User: How does a nanobody grip a site made mostly of loops, where exposed backbone and scattered nonpolar side chains lie among charged residues? The target is a thioredoxin-like fold domain-containing protein from the Bacteroidota/Chlorobiota group.

Target: MVSVKVQYFRGCPNSDEMLRRVKEAIKDLPNIEYYEELIETEEKARQVGFRGSPTLLINGKDFEGIPIPPVASLSCRVYLKGLPKVEEIRNRILELINQ

Starting nanobody: QLQLQESGPGLVKPSETLSLTCTVSGGSIDTFGYLWSWIRQPPGKGLEWIGHIGYRGSTKYNPSLKNRVTISVDTSKNQFSLKLSSVTAADTAVYYCARSRAIDGEIDSRGQGTLVTVSS

Predicted structure:
């Protein structure tokens, strides 16, 4: 069982595309627990250690390996090399399924 | 090749307006297919998108900044600028200007960054 969670804030430029890519990556995979977590307040951002929108967590670990920030806030996250591609997300999950 | 350089005051008082300019060299700011972006990195945090200006002057801004952002372009000077009004200590950060591809949002060029401190 692999946990896949997308944390997002509406209005950030990459949020919708991350949701689309993750759903495509998992659509035919067995043993997935998929969650969408909408973060709309500074309080919720602090509670969950929000890294900015969007954030992809696989088994609770950030896809890029960024740690929980010391001061979490409601923000739009920058992906310098662009969002992870569908195939990259799928391959990461497949490696965990096959463990 | 393409270079971006931030300029502006490094110290801004609370409640005032932070104003930065990005000078673009080695390419034209009115080239089709690009967005001209401001991003920042507050102390101890990751990079945060502020907003961009693109084709025909259209703008999009980070909604968490509550309409405090204005991004504009001056094609005659090959520059674009950021104004962030009503600043607080939370706006202290290293500010970067960047170019991104409109088709996929990938940042393909970024300035060196400039620290702006909001302090009395």

Expert: It starts with its framework. Numbering each chain sequentially, binder Leu47 and Trp49 form backbone hydrogen bonds with target Val78 and Cys76, and also rest against target Leu80 and Pro13, respectively. All structures and changes in binding here are predictions, not measurements.

User: Is binding lost with the binder mutations E106D and I107A?

Expert: Yes, predicted binding declines. In CDR3, Glu106 originally grazes target Leu80, Lys81 and Gly82, and Ile107 grazes target Val78 and Leu80. Shorter side chains may fall out of reach, but no reliable pose emerges.

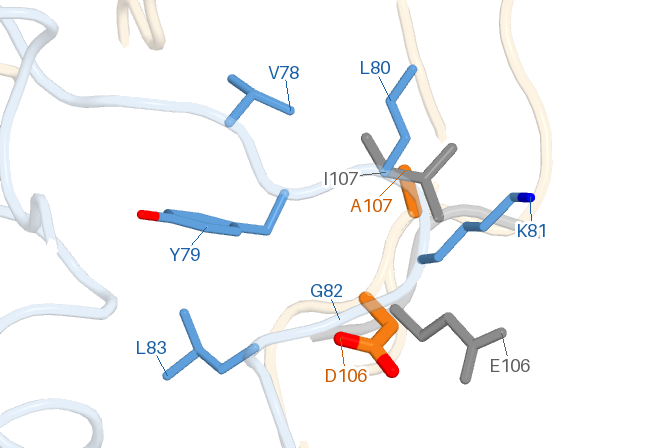
E106D and I107A near target Val78 to Leu83, with old side chains gray, new ones orange and target residues blue. The close-ups each come from a single predicted structure, whose polar contacts are dashed; the text counts only contacts that most of the models share.

User: Would E106D with I107R likely compromise the binder's hold?

Expert: Yes, it is predicted to weaken. Arginine brings charge where isoleucine meets the target's nonpolar Val78 and Leu80, a plausible mismatch, though the new contacts are uncertain.

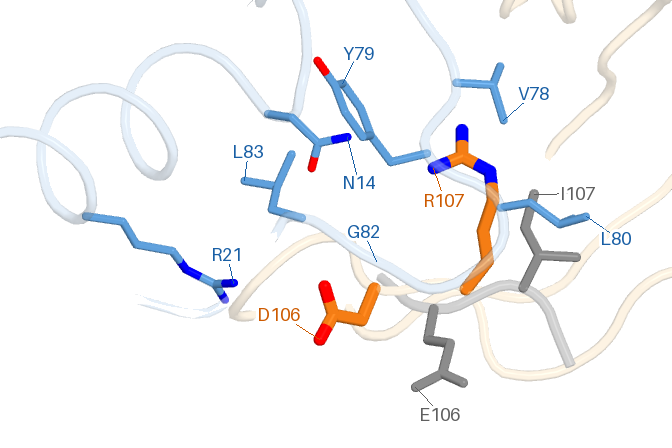
E106D and I107R with target Asn14, Arg21, Val78 and Leu80.

User: Does K60R with E106D favour binding or disfavour it?

Expert: Disfavours it, in the prediction. Lys60 in CDR2 brushes target Gly11 and Pro13. Both mutations conserve charge, yet the design cannot be placed reliably, so contacts offer no explanation.

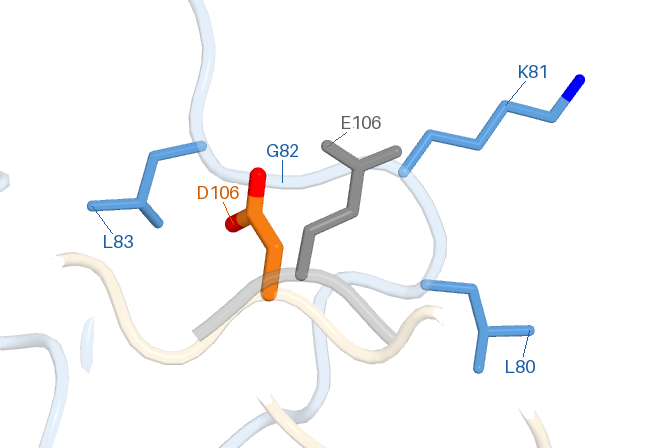
E106D beside target Leu80 to Leu83.

User: Is E106D with I107Q neutral as far as binding goes?

Expert: No, it's predicted to be detrimental, with no dependable pose. A polar amide may suit target Val78 and Leu80 poorly, but its effect is inseparable from that of E106D.

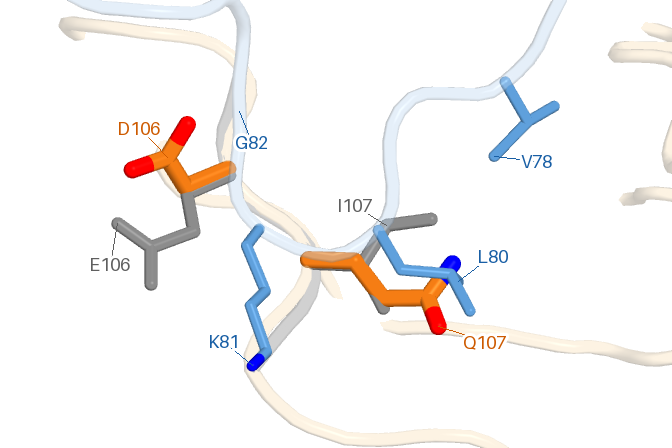
E106D and I107Q overlaid on the earlier pose, near target Val78 and Leu80.

User: Is binding better after K60F and E106M, or not?

Expert: Not better; it's computed to be worse. Two charged binder residues at the interface's edge turn hydrophobic, and where they settle is unclear.

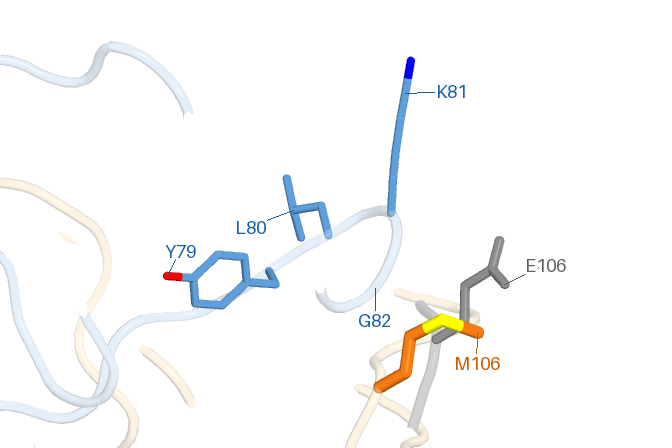
E106M beside target Tyr79 to Gly82.

User: Is binding lost with E106D and I107T?

Expert: Yes, modelled binding declines, so the starting nanobody remains the running best. Threonine keeps isoleucine's branching but offers target Val78 and Leu80 less nonpolar surface. The pose is too uncertain to confirm that explanation.

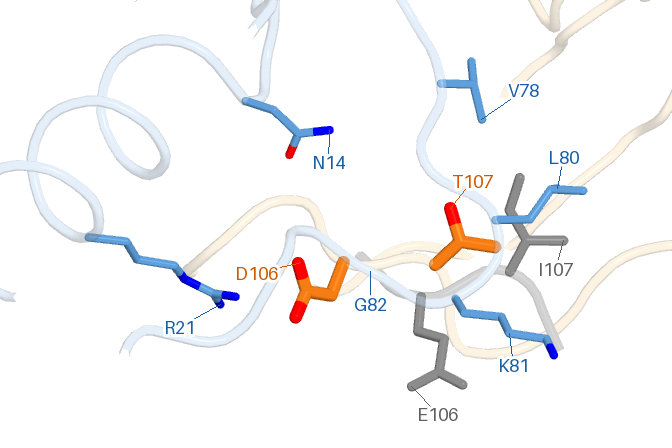
E106D and I107T with target Val78, Leu80, Lys81 and Gly82.

User: Would I103V with G105Q likely compromise the hold?

Expert: Unlikely; it is predicted to tighten, making this the running best. Binder Gly105 has no steady contact, whereas Gln105 reaches target Pro13, whose ring offers nonpolar surface. Binder Glu106 also settles against target Gly82. Binder position 103 makes no lasting contact either way.

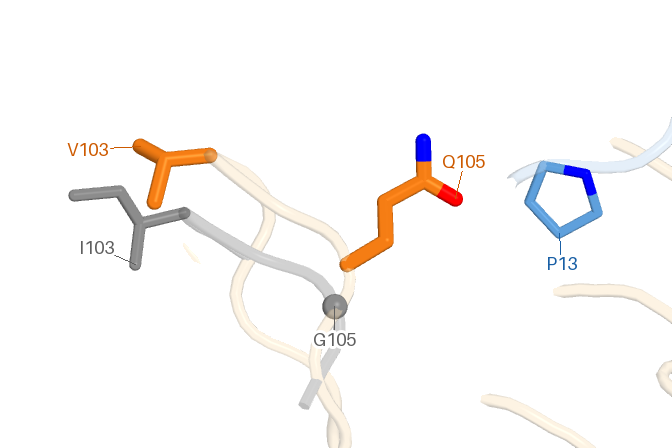
I103V and G105Q with target Pro13.

User: Does S58T with Q105G favour binding or disfavour it?

Expert: Disfavours it, as modelled. Restoring glycine removes the contact with target Pro13, and binder Glu106 loses its snug fit with target Gly82. Position 58 in CDR2 has no steady contact before or after, so losing glutamine is the likelier cause.

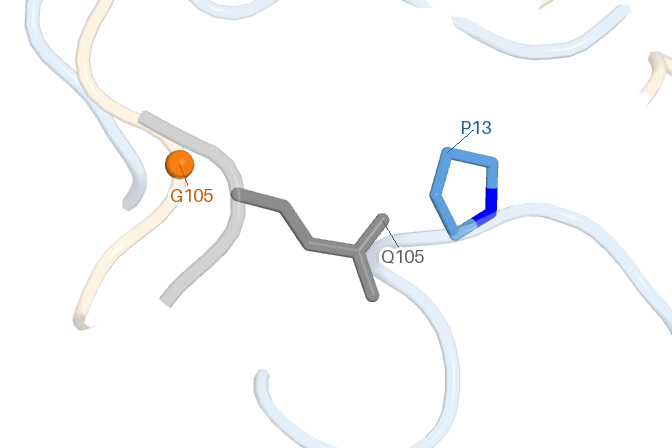
Q105G beside target Pro13.

User: Is Q105G with I107E a neutral change?

Expert: No, it's predicted to be highly detrimental. The binder gives up the side chain touching target Pro13 and puts an acid where it faced target Val78 and Leu80. Either could hurt, and no trustworthy pose separates them.

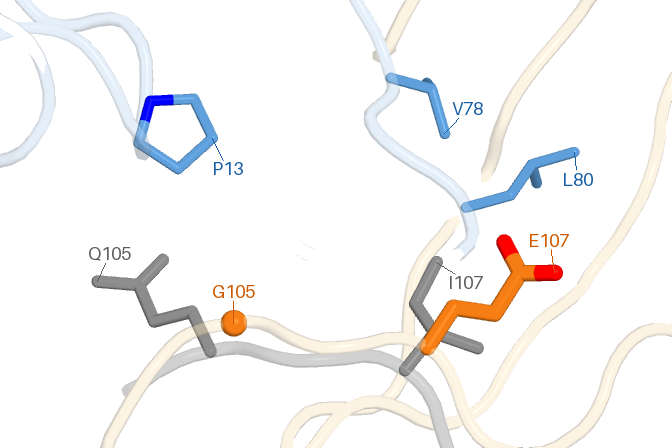
Q105G and I107E with target Pro13, Val78 and Leu80.

User: Is binding better after K60N and I107R, or not?

Expert: It's predicted to be far worse, with the pose unresolved. Binder Lys60 only skims target Gly11. Charge beside target Val78 and Leu80 is again a suspect, though it is not isolated.

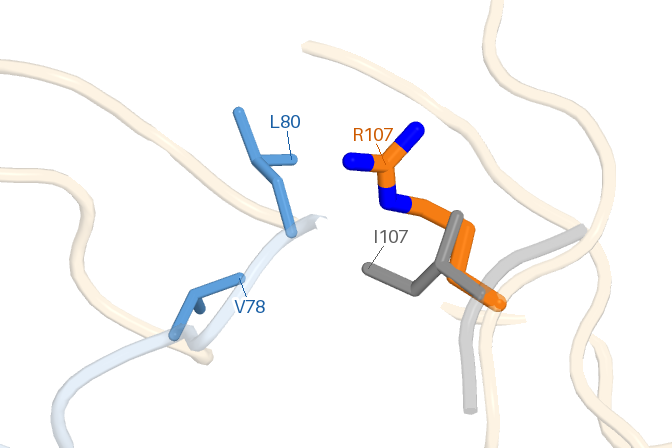
I107R overlaid on the earlier pose, near target Val78 and Leu80.

User: Is binding lost with D104R and I107Y?

Expert: No, a gain is predicted, and both mutations join the running best. Where isoleucine made glancing contact, binder Tyr107 lies against target Val78 and Leu80 and forms a backbone hydrogen bond with the latter. Its broad ring plausibly covers this patch better. Binder Arg104 loses aspartate's faint contact with target Asn14, which binder Gln105 now meets.

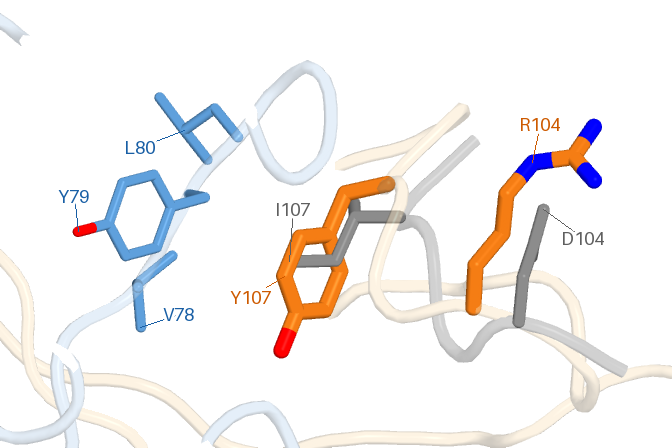
D104R and I107Y with target Val78, Tyr79 and Leu80.

User: Would E106Y with Y107F likely compromise the hold?

Expert: Yes, severely, by the prediction. Binder Glu106 sits against target Lys81 and Gly82, where a ring might crowd the loop. Phenylalanine removes only binder Tyr107's hydroxyl, but without a credible pose neither mutation can be cleared.

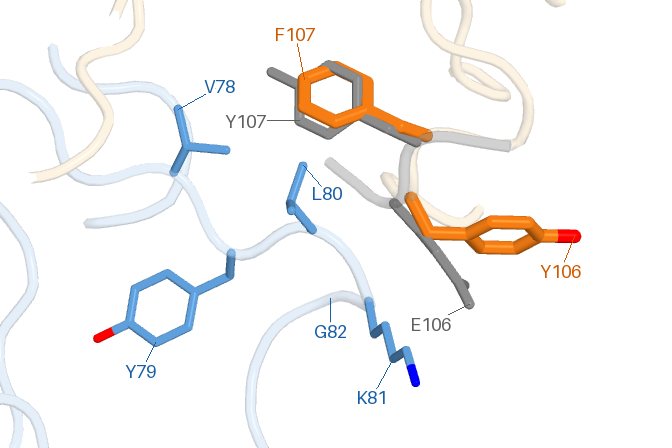
E106Y and Y107F overlaid on the earlier pose, near target Val78 to Gly82.

User: Does E106P with Y107V favour binding or disfavour it?

Expert: The prediction disfavours it. Binder Val107 keeps the backbone bond to target Leu80 but loses target Val78, perhaps for lack of reach. Binder Pro106 keeps target Lys81 but loses Gly82, and binder Gln105 leaves target Asn14. New contacts from binder Val103 and Arg104 to target Pro13 and Glu17 apparently don't compensate.

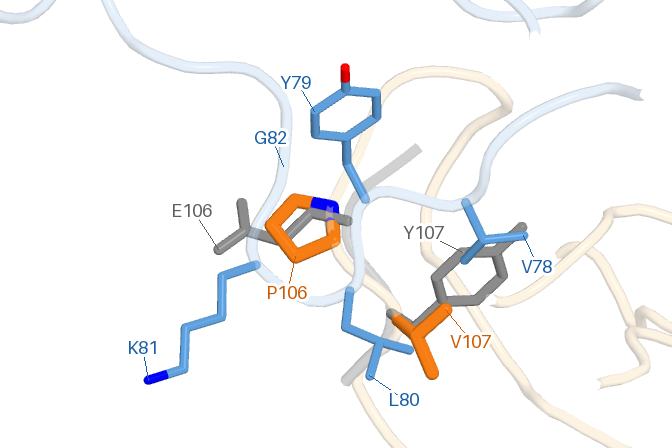
E106P and Y107V beside target Val78 to Gly82.

User: Is Q105L with E106G neutral for binding?

Expert: No, it's predicted to be strongly beneficial and becomes the running best. Both new residues touch the target only lightly, around its Lys81 and Gly82, but their neighbours gain. Binder Val103 takes over target Pro13 from binder Gln105, while binder Arg104 makes a backbone hydrogen bond to target Asn14 and meets the oppositely charged target Glu17. Glycine's flexibility may let CDR3 reseat, although leucine could also contribute.

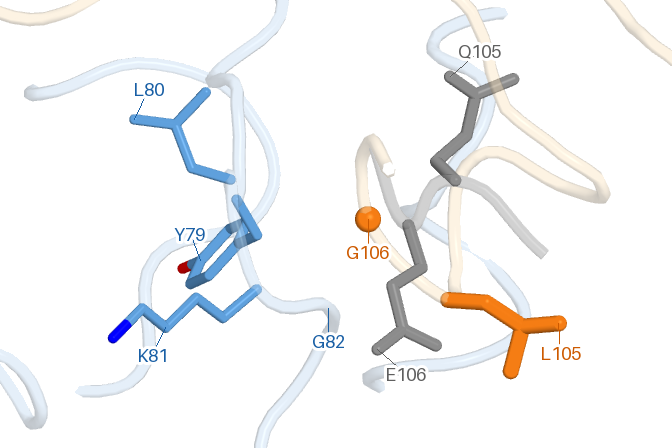
Q105L and E106G near target Tyr79 to Gly82, with the old binder overlaid on the new pose.

User: Is binding better after G106R and Y107F, or not?

Expert: Not better; the computed binding is much worse. Binder Gly106 skirts target Tyr79 to Gly82, where arginine may not fit. Losing binder Tyr107's hydroxyl might matter too, and the new arrangement is uncertain.

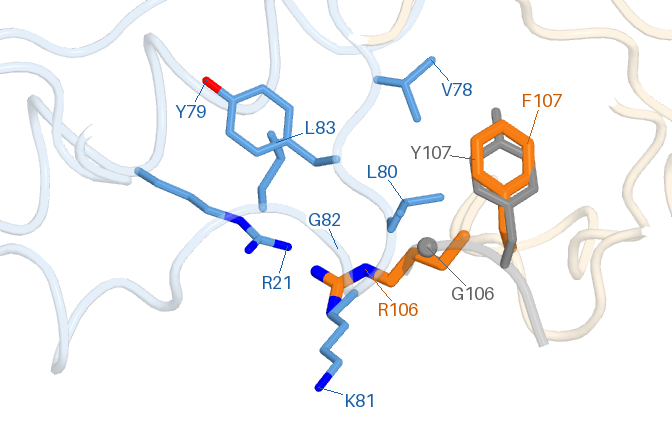
G106R and Y107F overlaid on the earlier pose, near target Arg21 and Val78 to Leu83.

User: Is binding lost with R104H and G106A?

Expert: Yes, predicted binding falls sharply. Despite the like charge of nearby target Arg21, binder Arg104 contacts target Glu17 and makes backbone hydrogen bonds to target Asn14 and Leu83. Histidine keeps none of this. Binder Ala106 ends up brushing target Val71, Ser73 and Ser75, and binder Ser64 loses its hydrogen bond to target Leu74, suggesting a wider rearrangement.

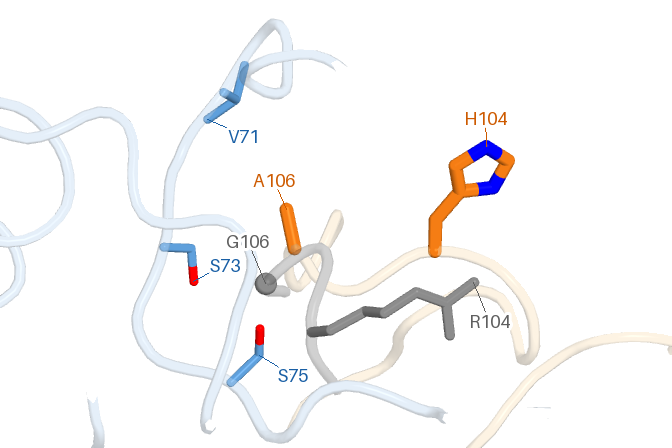
R104H and G106A with target Val71, Ser73 and Ser75, the old binder overlaid on the new pose.

User: Which design is best overall?

Expert: The one carrying I103V, D104R, G105L, E106G and I107Y, predicted to bind far better than the start, with a confidently modelled interface.

Final nanobody: QLQLQESGPGLVKPSETLSLTCTVSGGSIDTFGYLWSWIRQPPGKGLEWIGHIGYRGSTKYNPSLKNRVTISVDTSKNQFSLKLSSVTAADTAVYYCARSRAVRLGYDSRGQGTLVTVSS

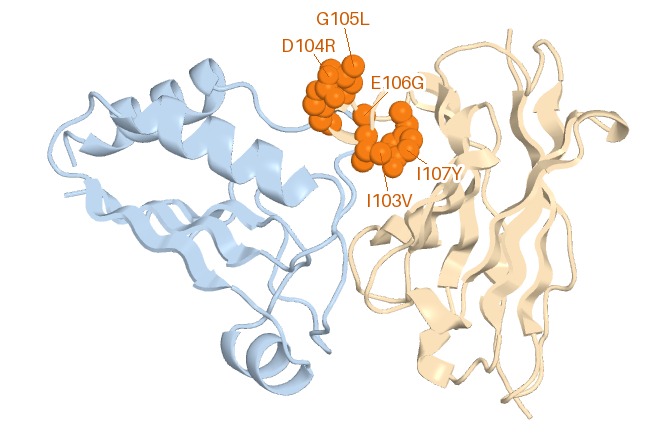
The final complex, with the target pale blue, the binder pale orange and the mutated side chains as orange spheres.

User: What does this target want from a binder?

Expert: The predictions favour backbone pairing surrounded by nonpolar contact. In the framework, Leu47 and Trp49 pair with target Val78 and Cys76, supported by binder Ile39 and Asn62, while binder Pro63 and Ser64 cover target Phe9.

In CDR3, they favour nonpolar Val103 on target Pro13, Arg104 beside target Glu17, leucine followed by flexible glycine at 105 and 106, and aromatic Tyr107 across target Val78 and Leu80. They disfavour designs with small or charged residues at binder position 107, or with aspartate or bulky replacements at 106. Because the mutations come in pairs, these individual preferences remain inferences.